Tuning a nanobody against Prp3

Our target is the U4/U6 small nuclear ribonucleoprotein Prp3: MPVFLTKKERKKLRRQSRREAWKEEQEKVRLGLEAPPEPKLRISNLMRALGTEAVQDPTAIEAKVREQIAKRQKTHQDANKARALTKEQKREKCFANKARALTKEQKREKIDRKIREDTSMGVHVAVYRVKDLFECASAKFKVEVNAKQLHMTGCVLLHRGCCLVVVEGGPKQHDKYKRLMLHRIKWEEDMVKDAEGVEVPNACHLVWEGVTKHRAFGEIKFKVMPTEKQAREHFQKHGVEHYWDLAYSGAVLGTAVDQP

Our starting nanobody is: QVQLVESGGGLVQAGGSLRLSCAASGFTYNNYIMYWYRQAPGKEREWVAAIVAIVGFTRYADSVKGRFTISRDNAKNTVYLQMNSLKPEDTAVYYCNVVIPPIGQEPLDYWGQGTQVTVSA

A model of the two together, with the target as the first chain:
């Protein structure tokens, strides 16, 4: 017999519990029983904090964000062959450091092998159209970090009125990323301006999903394309201009493509 | 199974007009994109025009805007390229290309054999 709390009810209960704990901590600080805690890293200030030392007291949520950042840095270092330096700088005098380094390399190889196995029957691709991704720092962070944590390749193209998120990977990674893009991110809670300056809710649409033989892109990077011509040429250079043509037709025509 | 048959090419004087046709068969999808490309001797193949079939959304390369019009006849599953005010630099082999992106499958990408367009001075 399942005991059901909805996702909203669990979230509400956790917020109440945190609010009560926060009130208790503030009272201790007010009474001089504890020193004020240093500011915690939040998702909203993470992009600014990357250039400063703002992280002080990780919680479970902040530990997840820090882990995501570390995975992104590790993926970048793999592409730049930093591992040759790590192998060169062996701490063979220190067993614990060498054993720890080998474990990290073994974990990376296991992840890379799993990604290769997940795409052995083809590269799954999903193309999302987002109305505005310029001014939504929280959404931008989630789009980038989750793609990198899932070891997905792709492209995030920023064009006023039609932003594209293209991700490439295995079917399991796409199941998780689709849940992020269509359900976890609440796009409609942000108001954005359309081309006429009218405030409308933000939106994300799944334009296409399917399978290809080869990845069209490398590591996820944000590309700002001020003109539609530049945006199209970017996808044409990668042999996938139809991703742009489909998405842009929907952006211009207001998603009338849902008819048969 | 998918077949693209191009027609309508030929020799025309500068300032003249031609209408190219691309008859497509062997698929039932409505959600496809039809492209026209061209390739002049000694040059790379270049994009000319696109139509997103289900909504009729059209796009053109800068070099042909205002002179060329892409259109579609849904009943015949045929895409046209109306070329007006032709110039000698429009001389090329013109190719039609269809991309069909079925949900959950590999995109289908087919090309025609091409039709020669020659514009004399």
């Amino acid at each position: 017999m399942p005991v059901f709390l909805t996702k909203k009810e669990r979230k509400k209960l956790r917020r109440q519990s945190r609010r009560e704990a926060w009130k208790e901590e503030q009272e201790k600080v007010r009474l001089g029983l504890e020193a004020p805690p240093e500011p915690k890293l939040r998702i909203s200030n993470l992009m600014r904090a990357l250039g400063t030392e703002a992280v002080q007291d990780p919680t479970a949520i902040e530990a997840k964000v820090r882990e995501q950042i570390a995975k992104r840095q590790k993926t970048h270092q793999d592409a730049n062959k930093a591992r040759a330096l790590t192998k060169e700088q062996k701490r063979e005098k220190c067993f614990a450091n060498k054993a720890r380094a080998l474990t990290k390399e073994q974990k990376r190889e296991k992840i890379d092998r799993k990604i290769r196995e997940d795409t052995s029957m083809g590269v799954h691709v999903a193309v999302y159209r987002v109305k505005d991704l310029f001014e939504c720092a929280s959404a931008k962070f989630k789009v980038e970090v989750n793609a990198k944590q899932l070891h997905m390749t792709g492209c995030v193209l920023l064009h006023r009125g039609c932003c594209l998120v293209v991700v490439e990977g295995g079917p399991k990674q796409h199941d998780k990323y689709k849940r992020l893009m269509l359900h976890r991110i609440k796009w409609e809670e942000d108001m954005v301006k359309d081309a006429e300056g009218v405030e409308v809710p933000n939106a994300c649409h799944l334009v296409w999903e399917g399978v290809t033989k080869h990845r069209a892109f490398g590591e996820i990077k944000f590309k700002v394309m001020p003109t539609e011509k530049q945006a199209r040429e970017h996808f044409q250079k990668h042999g996938v201009e139809h991703y742009w043509d489909l998405a842009y037709s929907g952006a211009v025509l207001g998603t009338a493509v849902d008819q048969p | 199974q998918v077949q693209l048959v191009e027609s309508g090419g030929g020799l025309v004087q500068a300032g003249g007009s031609l209408r190219l046709s691309c008859a497509a068969s062997g698929f039932t999808y409505n959600n496809y994109i039809m492209y026209w490309y061209r390739q002049a001797p000694g040059k790379e193949r270049e994009w000319v025009a696109a139509i997103v079939a289900i909504v009729g959304f059209t796009r053109y390369a800068d070099s042909v805007k205002g002179r060329f019009t892409i259109s579609r006849d849904n009943a015949k599953n045929t895409v046209y390229l109306q070329m007006n005010s032709l110039k000698p630099e429009d001389t090329a082999v013109y190719y039609c290309n269809v991309v069909i992106p079925p949900i959950g499958q590999e995109p289908l990408d087919y090309w025609g054999q091409g039709t020669q367009v020659t514009v004399s001075a």

The site has two parts. Target helices carrying Glu228, Arg232, Glu241, His242, Asp245 and Ser249 face the nanobody's CDR1, CDR2 and framework, while a target strand from Trp208 to Thr212 runs alongside CDR3. Numbering is sequential along each chain, not an antibody scheme, so every residue above 200 is the target's. All the structures and binding outcomes here are computed, not measured. Each variant is compared with the parent sequence, our best design so far.

1. We begin with isoleucine 33 to phenylalanine and isoleucine 103 to arginine. In CDR1, Ile33 rests against His242 and Leu246; in CDR3, Ile103 grazes Trp208 and Glu209. The pair is predicted to reduce affinity sharply, and no reliable pose emerges. The larger ring may crowd the helix, but either mutation could be responsible.

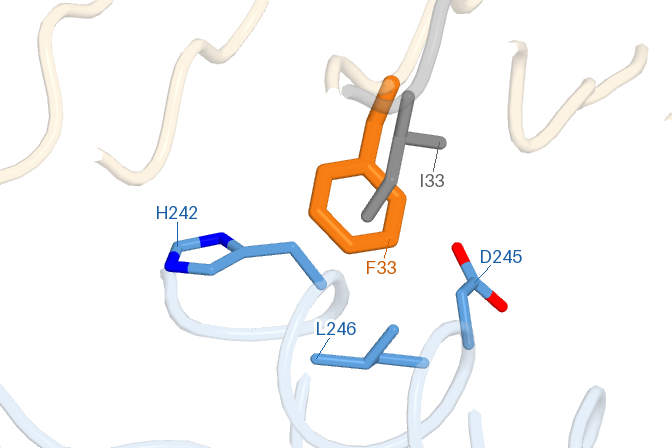
Isoleucine 33 to phenylalanine near His242, Asp245 and Leu246, with the old side chain gray, the new one orange and target residues blue. Each close-up shows one of several predicted models, with close polar atoms joined by dashes; the discussion ignores those that don't recur across predictions.

2. Next is proline 102 to leucine in CDR3, where the backbone hydrogen-bonds to Trp208. The modelled grip is much tighter, and this becomes the parent sequence. That bond persists, Ile103 gains contact with Leu253, and Phe57 loses Val252. Replacing one of two consecutive prolines may let the loop settle more comfortably.

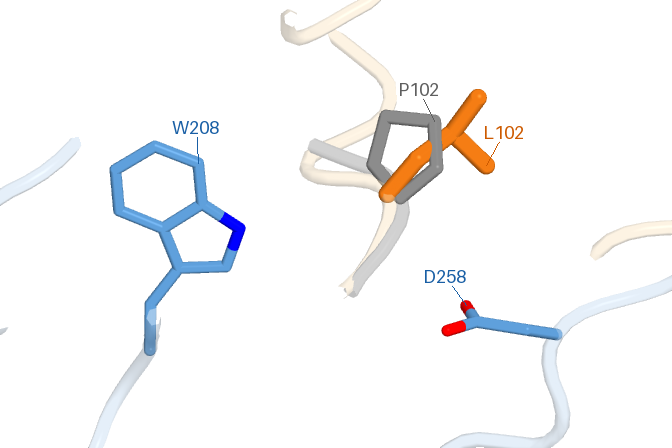
Proline 102 to leucine, with Trp208 and Asp258.

3. Now take valine 55 to asparagine with aspartate 109 to serine. Val55, in CDR2, leans on Ala251, while Asp109, in CDR3, has no lasting contact. At a glance, the prediction is better binding, so both mutations carry forward. Asn55 hydrogen-bonds to the Ser249 backbone, Ser109 stays unengaged, and Glu106 leaves Lys213. An amide satisfying exposed backbone could explain the gain, though neither mutation is tested alone.

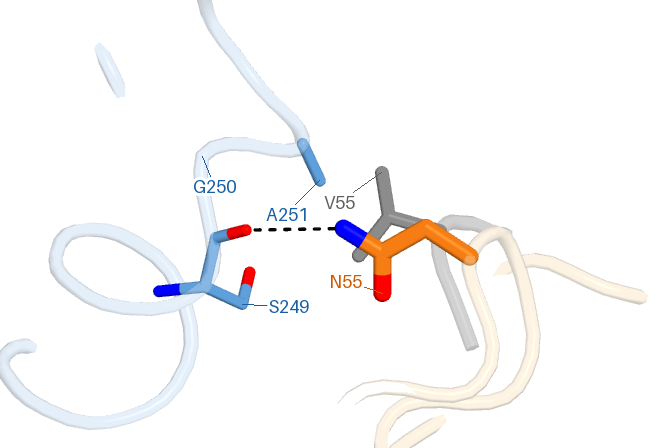
Valine 55 to asparagine, with Ser249, Gly250 and Ala251.

4. This variant combines tyrosine 35 to phenylalanine with isoleucine 54 to threonine. Tyr35, in CDR1, lies against Asp245 and hydrogen-bonds to it; Ile54, in CDR2, brushes Ala251. Predicted affinity falls steeply, with no dependable pose. Phenylalanine lacks the hydroxyl that makes this bond, a plausible cause, although Thr54 may contribute.

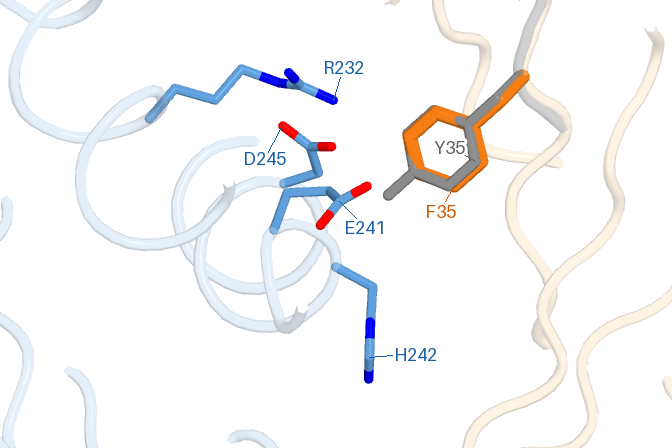
Tyrosine 35 to phenylalanine, laid onto the parent's pose, with Arg232, Glu241, His242 and Asp245.

5. Consider tyrosine 29 to proline with tyrosine 35 to lysine. Tyr29, in CDR1, skims Asp258 and Pro260, and Tyr35 holds Asp245. The computed grip is far looser, and the nanobody's placement is uncertain. Lysine may be a poor substitute for the ring despite its complementary charge, or proline may distort the loop.

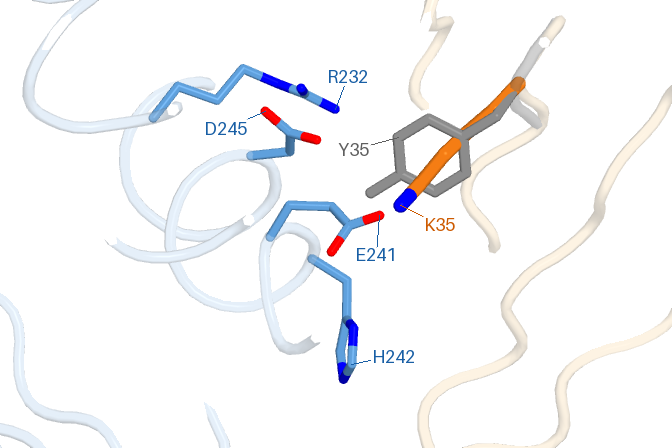
Tyrosine 35 to lysine, laid onto the parent's pose, with Glu241 and Asp245.

6. Tyrosine 35 to arginine changes only that partner of Asp245. In the prediction, it seems to hurt binding badly. Yet Arg35 forms salt bridges with Glu241 and Asp245, while the nanobody's Arg59 loses its own bridge to Asp245. The arginines may compete, and new charge pairs apparently cannot replace tyrosine's fit.

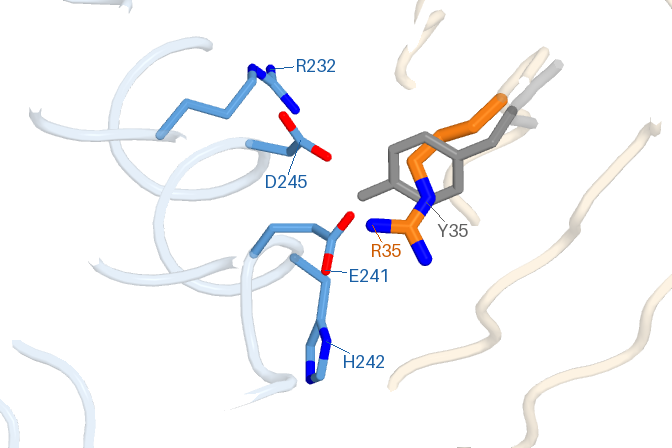
Tyrosine 35 to arginine, with Arg232, Glu241 and Asp245.

7. Isoleucine 54 to serine alters a residue that just reaches Ala251. It is predicted to preserve affinity, and the parent sequence stays. Ser54 touches Ala251 just as lightly, suggesting that this side chain matters little. That tolerance points toward Phe35 as the problem in variant 4.

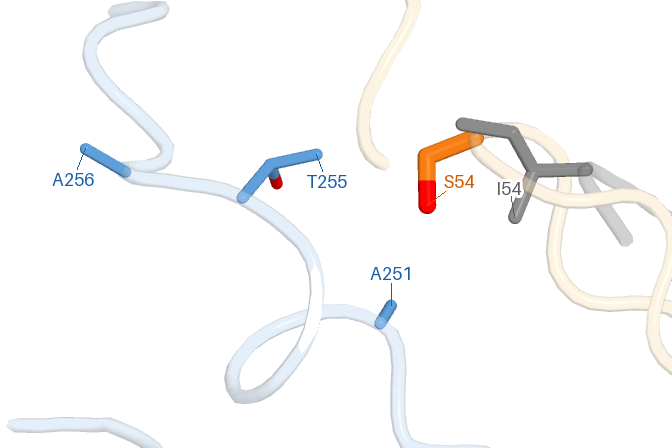
Isoleucine 54 to serine, with Ala251, Thr255 and Ala256.

8. Here we have tyrosine 35 to aspartate, opposite Asp245, and alanine 50 to glycine, at a CDR2 position without steady contact. The modelled hold is much weaker. Asp35 sits close to Asp245, so repulsion is a likely cost, and glycine may also loosen the fold. Added contacts from Asn55 to Leu253 and Phe57 to Val252 do not compensate.

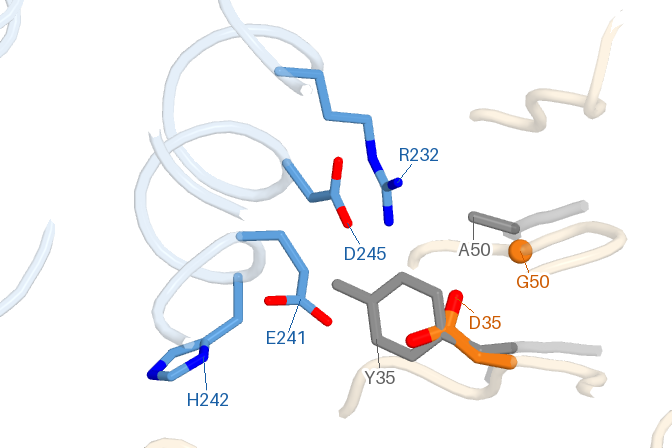
Tyrosine 35 to aspartate and alanine 50 to glycine, with Arg232 and Asp245.

9. Tyrosine 29 to phenylalanine comes with leucine 102 to proline. Tyr29 grazes Asp258 and Pro260, and the Leu102 backbone bonds to Trp208. The computed verdict is much poorer binding. Phe29 has no stable contact, while Pro102 keeps the bond. This reverses variant 2, so the restored proline pair is the likelier cause.

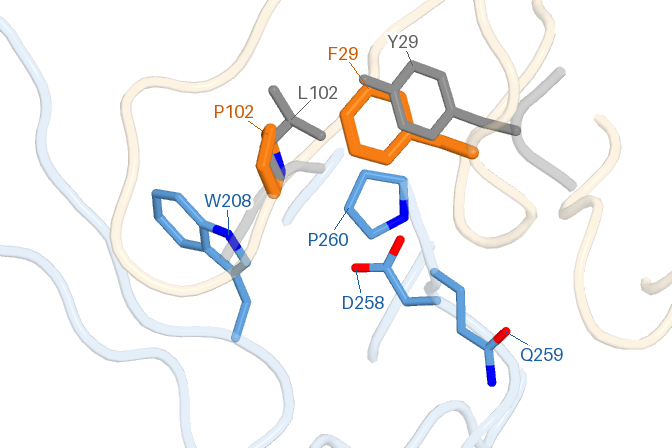
Leucine 102 to proline and tyrosine 29 to phenylalanine, with Trp208, Asp258 and Pro260.

10. Leucine 102 to asparagine puts a polar side chain at that same backbone link to Trp208. It is expected to reduce affinity. The bond survives and Glu106 regains Lys213, so the contacts do not explain the loss. Leucine may favor a more suitable loop shape.

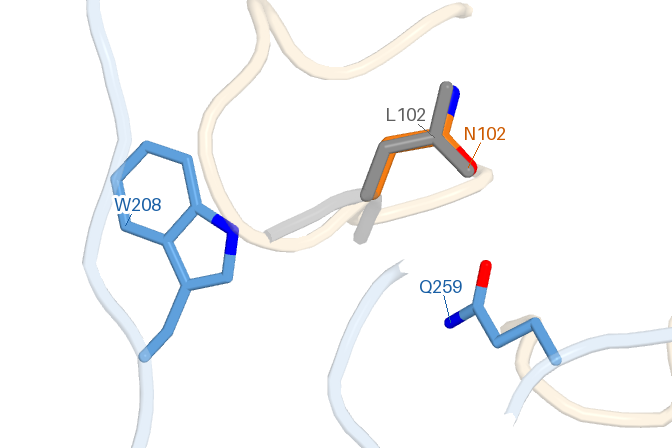
Leucine 102 to asparagine, with Trp208 and Gln259.

11. Now tyrosine 35 to arginine joins phenylalanine 57 to threonine. Tyr35 engages Asp245, and Phe57, in CDR2, covers Tyr248 and Ser249. The predicted grip is far looser, with no trustworthy pose. Arg35 is already costly alone, so we cannot tell what shrinking Phe57 adds.

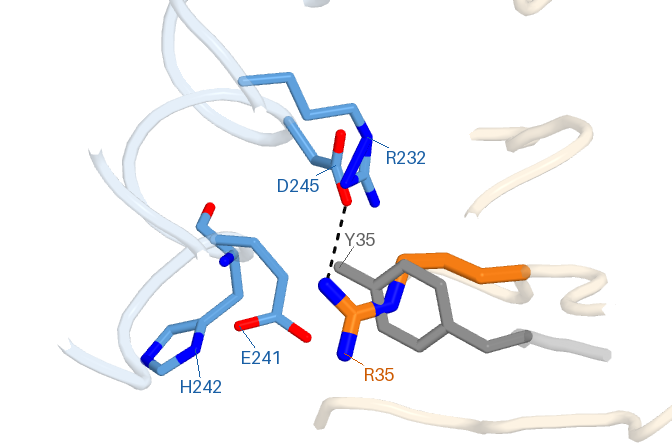
Tyrosine 35 to arginine, with Glu241, His242 and Asp245.

12. Take asparagine 31 to tyrosine, in CDR1, with isoleucine 103 to valine. Asn31 brushes Asp258, and Ile103 brushes Trp208 and Glu209. As modelled, the pair seems neutral for binding, and neither is kept. Tyr31 hydrogen-bonds to the Val207 backbone and meets Leu246 and Ala251, while Val103 remains peripheral. Extra contacts need not improve a design.

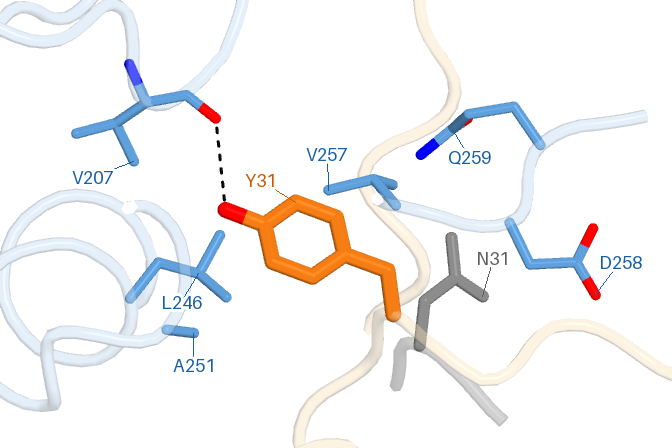
Asparagine 31 to tyrosine, with Val207, Leu246, Ala251 and Asp258.

13. Next come tyrosine 35 to isoleucine and arginine 59 to lysine. Both original residues engage Asp245; Arg59, in CDR2, also bridges to Glu228 and lies against Tyr248, near the like-charged Arg232. Affinity is predicted to drop greatly, and no clear pose results. Isoleucine cannot supply tyrosine's hydrogen bond, and lysine may not span both acids, but their effects are inseparable here.

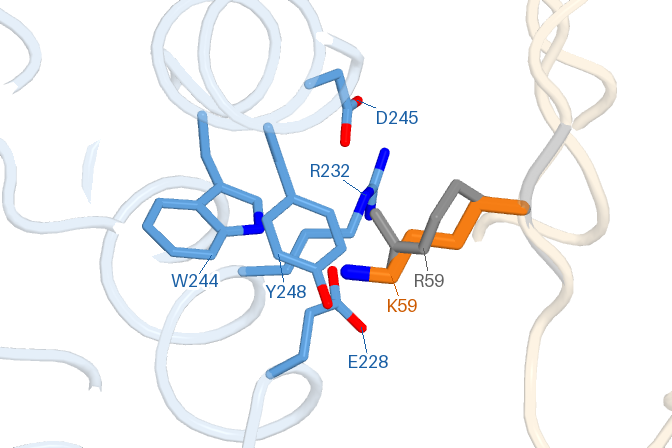
Arginine 59 to lysine, laid onto the parent's pose, with Glu228, Asp245 and Tyr248.

14. Proline 107 to glycine changes a CDR3 residue that rests on Trp208. The computed hold is much looser. Gly107 only grazes Trp208 and Val211, and the backbone bonds from Leu102 to Trp208 and Gly104 to Glu209 disappear. Proline probably provides both packing and the stiffness that aligns the loop with the target strand.

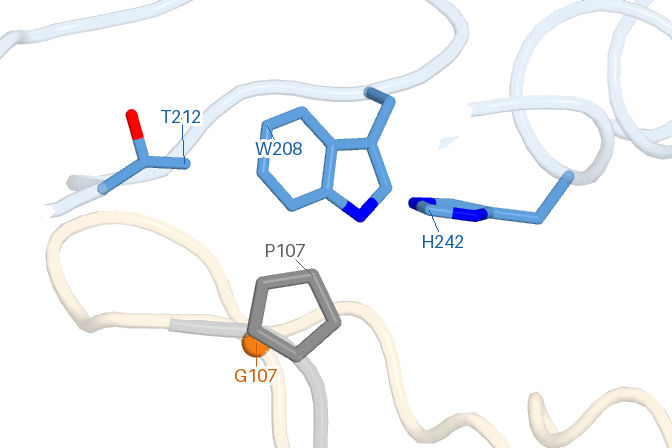
Proline 107 to glycine, with Trp208, Thr212 and His242.

15. Isoleucine 54 to valine accompanies isoleucine 103 to phenylalanine. Ile54 lightly touches Ala251, as Ile103 does Trp208 and Glu209. Predicted binding looks unchanged, so the parent sequence stands. Phe103 presses against both strand residues, but Val54 disengages and Arg59 loses its bridge to Asp245. Gains and losses may cancel.

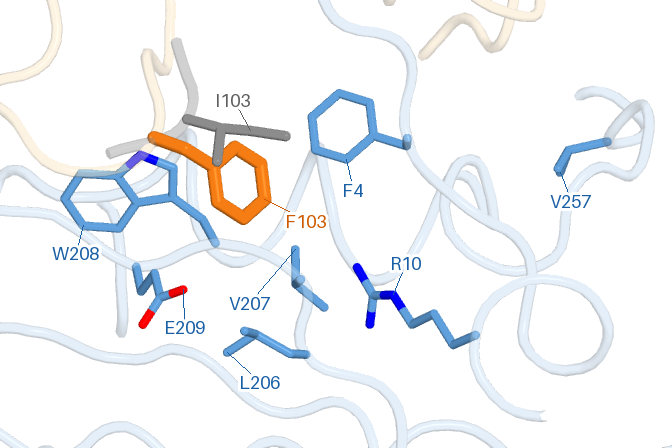
Isoleucine 103 to phenylalanine, with Val207, Trp208 and Glu209.

16. Tyrosine 35 to aspartate now appears alone, replacing the hydrogen-bond donor to Asp245. It is predicted to reduce affinity severely. Asp35 finds a salt bridge with Arg232 but places its negative charge beside Asp245. Repulsion and the missing ring probably outweigh that bridge, and could account for variant 8 without Gly50.

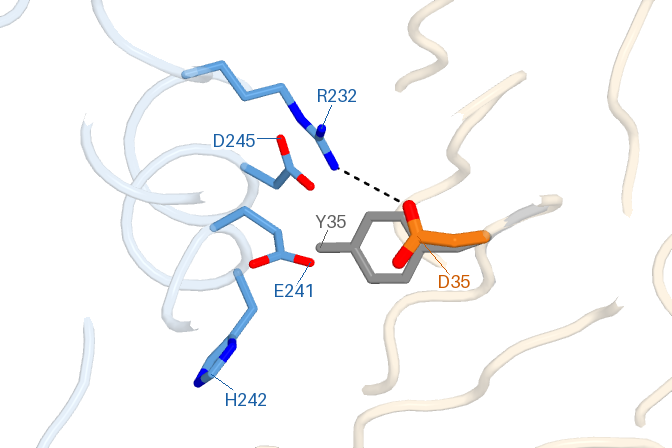
Tyrosine 35 to aspartate, with Arg232, His242 and Asp245.

17. This variant pairs proline 101 to leucine with leucine 102 to proline. In CDR3, Pro101 sits against Leu246, and the Leu102 backbone bonds to Trp208. The modelled grip is tighter, and both mutations are kept. Both backbones now bond to Trp208, and Leu101 nestles against Trp208 and His242. CDR1 also gains contacts with Asp245, Val257 and Asp258. Pro102 thus seems acceptable when its neighbor is leucine, whose nonpolar side chain suits those aromatic rings, though Leu101 is never tested alone.

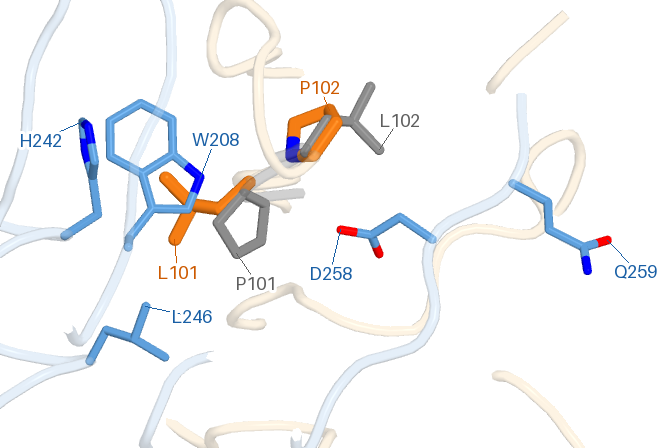
Proline 101 to leucine and leucine 102 to proline, with Trp208, His242 and Leu246.

That last variant is the best overall, with a confidently modelled interface and far better predicted binding than the start. Its net mutations are valine 55 to asparagine, proline 101 to leucine and aspartate 109 to serine: QVQLVESGGGLVQAGGSLRLSCAASGFTYNNYIMYWYRQAPGKEREWVAAIVAINGFTRYADSVKGRFTISRDNAKNTVYLQMNSLKPEDTAVYYCNVVILPIGQEPLSYWGQGTQVTVSA

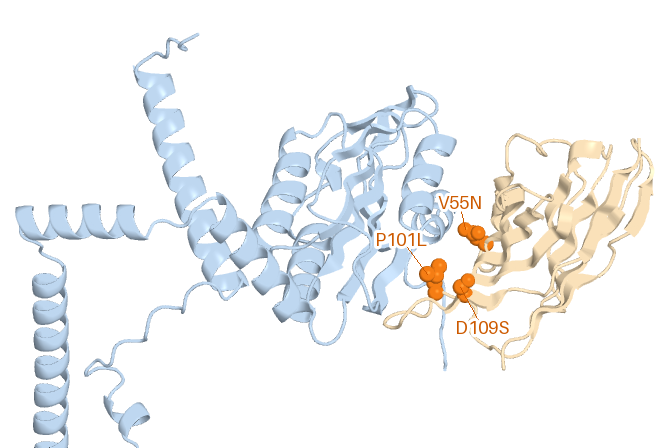
The final complex, with the target pale blue, the nanobody pale orange and side chains that differ from the start as orange spheres.

So what does this target want? On the helices, the predictions favor tyrosine at binder position 35, offering Asp245 a neutral ring and a hydroxyl. Around it, the best design has nonpolar Ile33 against His242 and Leu246, aromatic Phe57 on Tyr248, Arg59 bridging Glu228 and Asp245, and polar Asn55 bonding to Ser249, although these are tested only in paired mutations.

Along the strand, the predictions favor a CDR3 backbone bonded to Trp208, Glu209 and Val211, with proline at 107 and leucine at 101 or 102. Positions 31, 54 and 103 tolerate the neutral replacements in variants 7, 12 and 15. The things to avoid are either charge at 35, glycine at 107, and proline or asparagine at 102 following Pro101.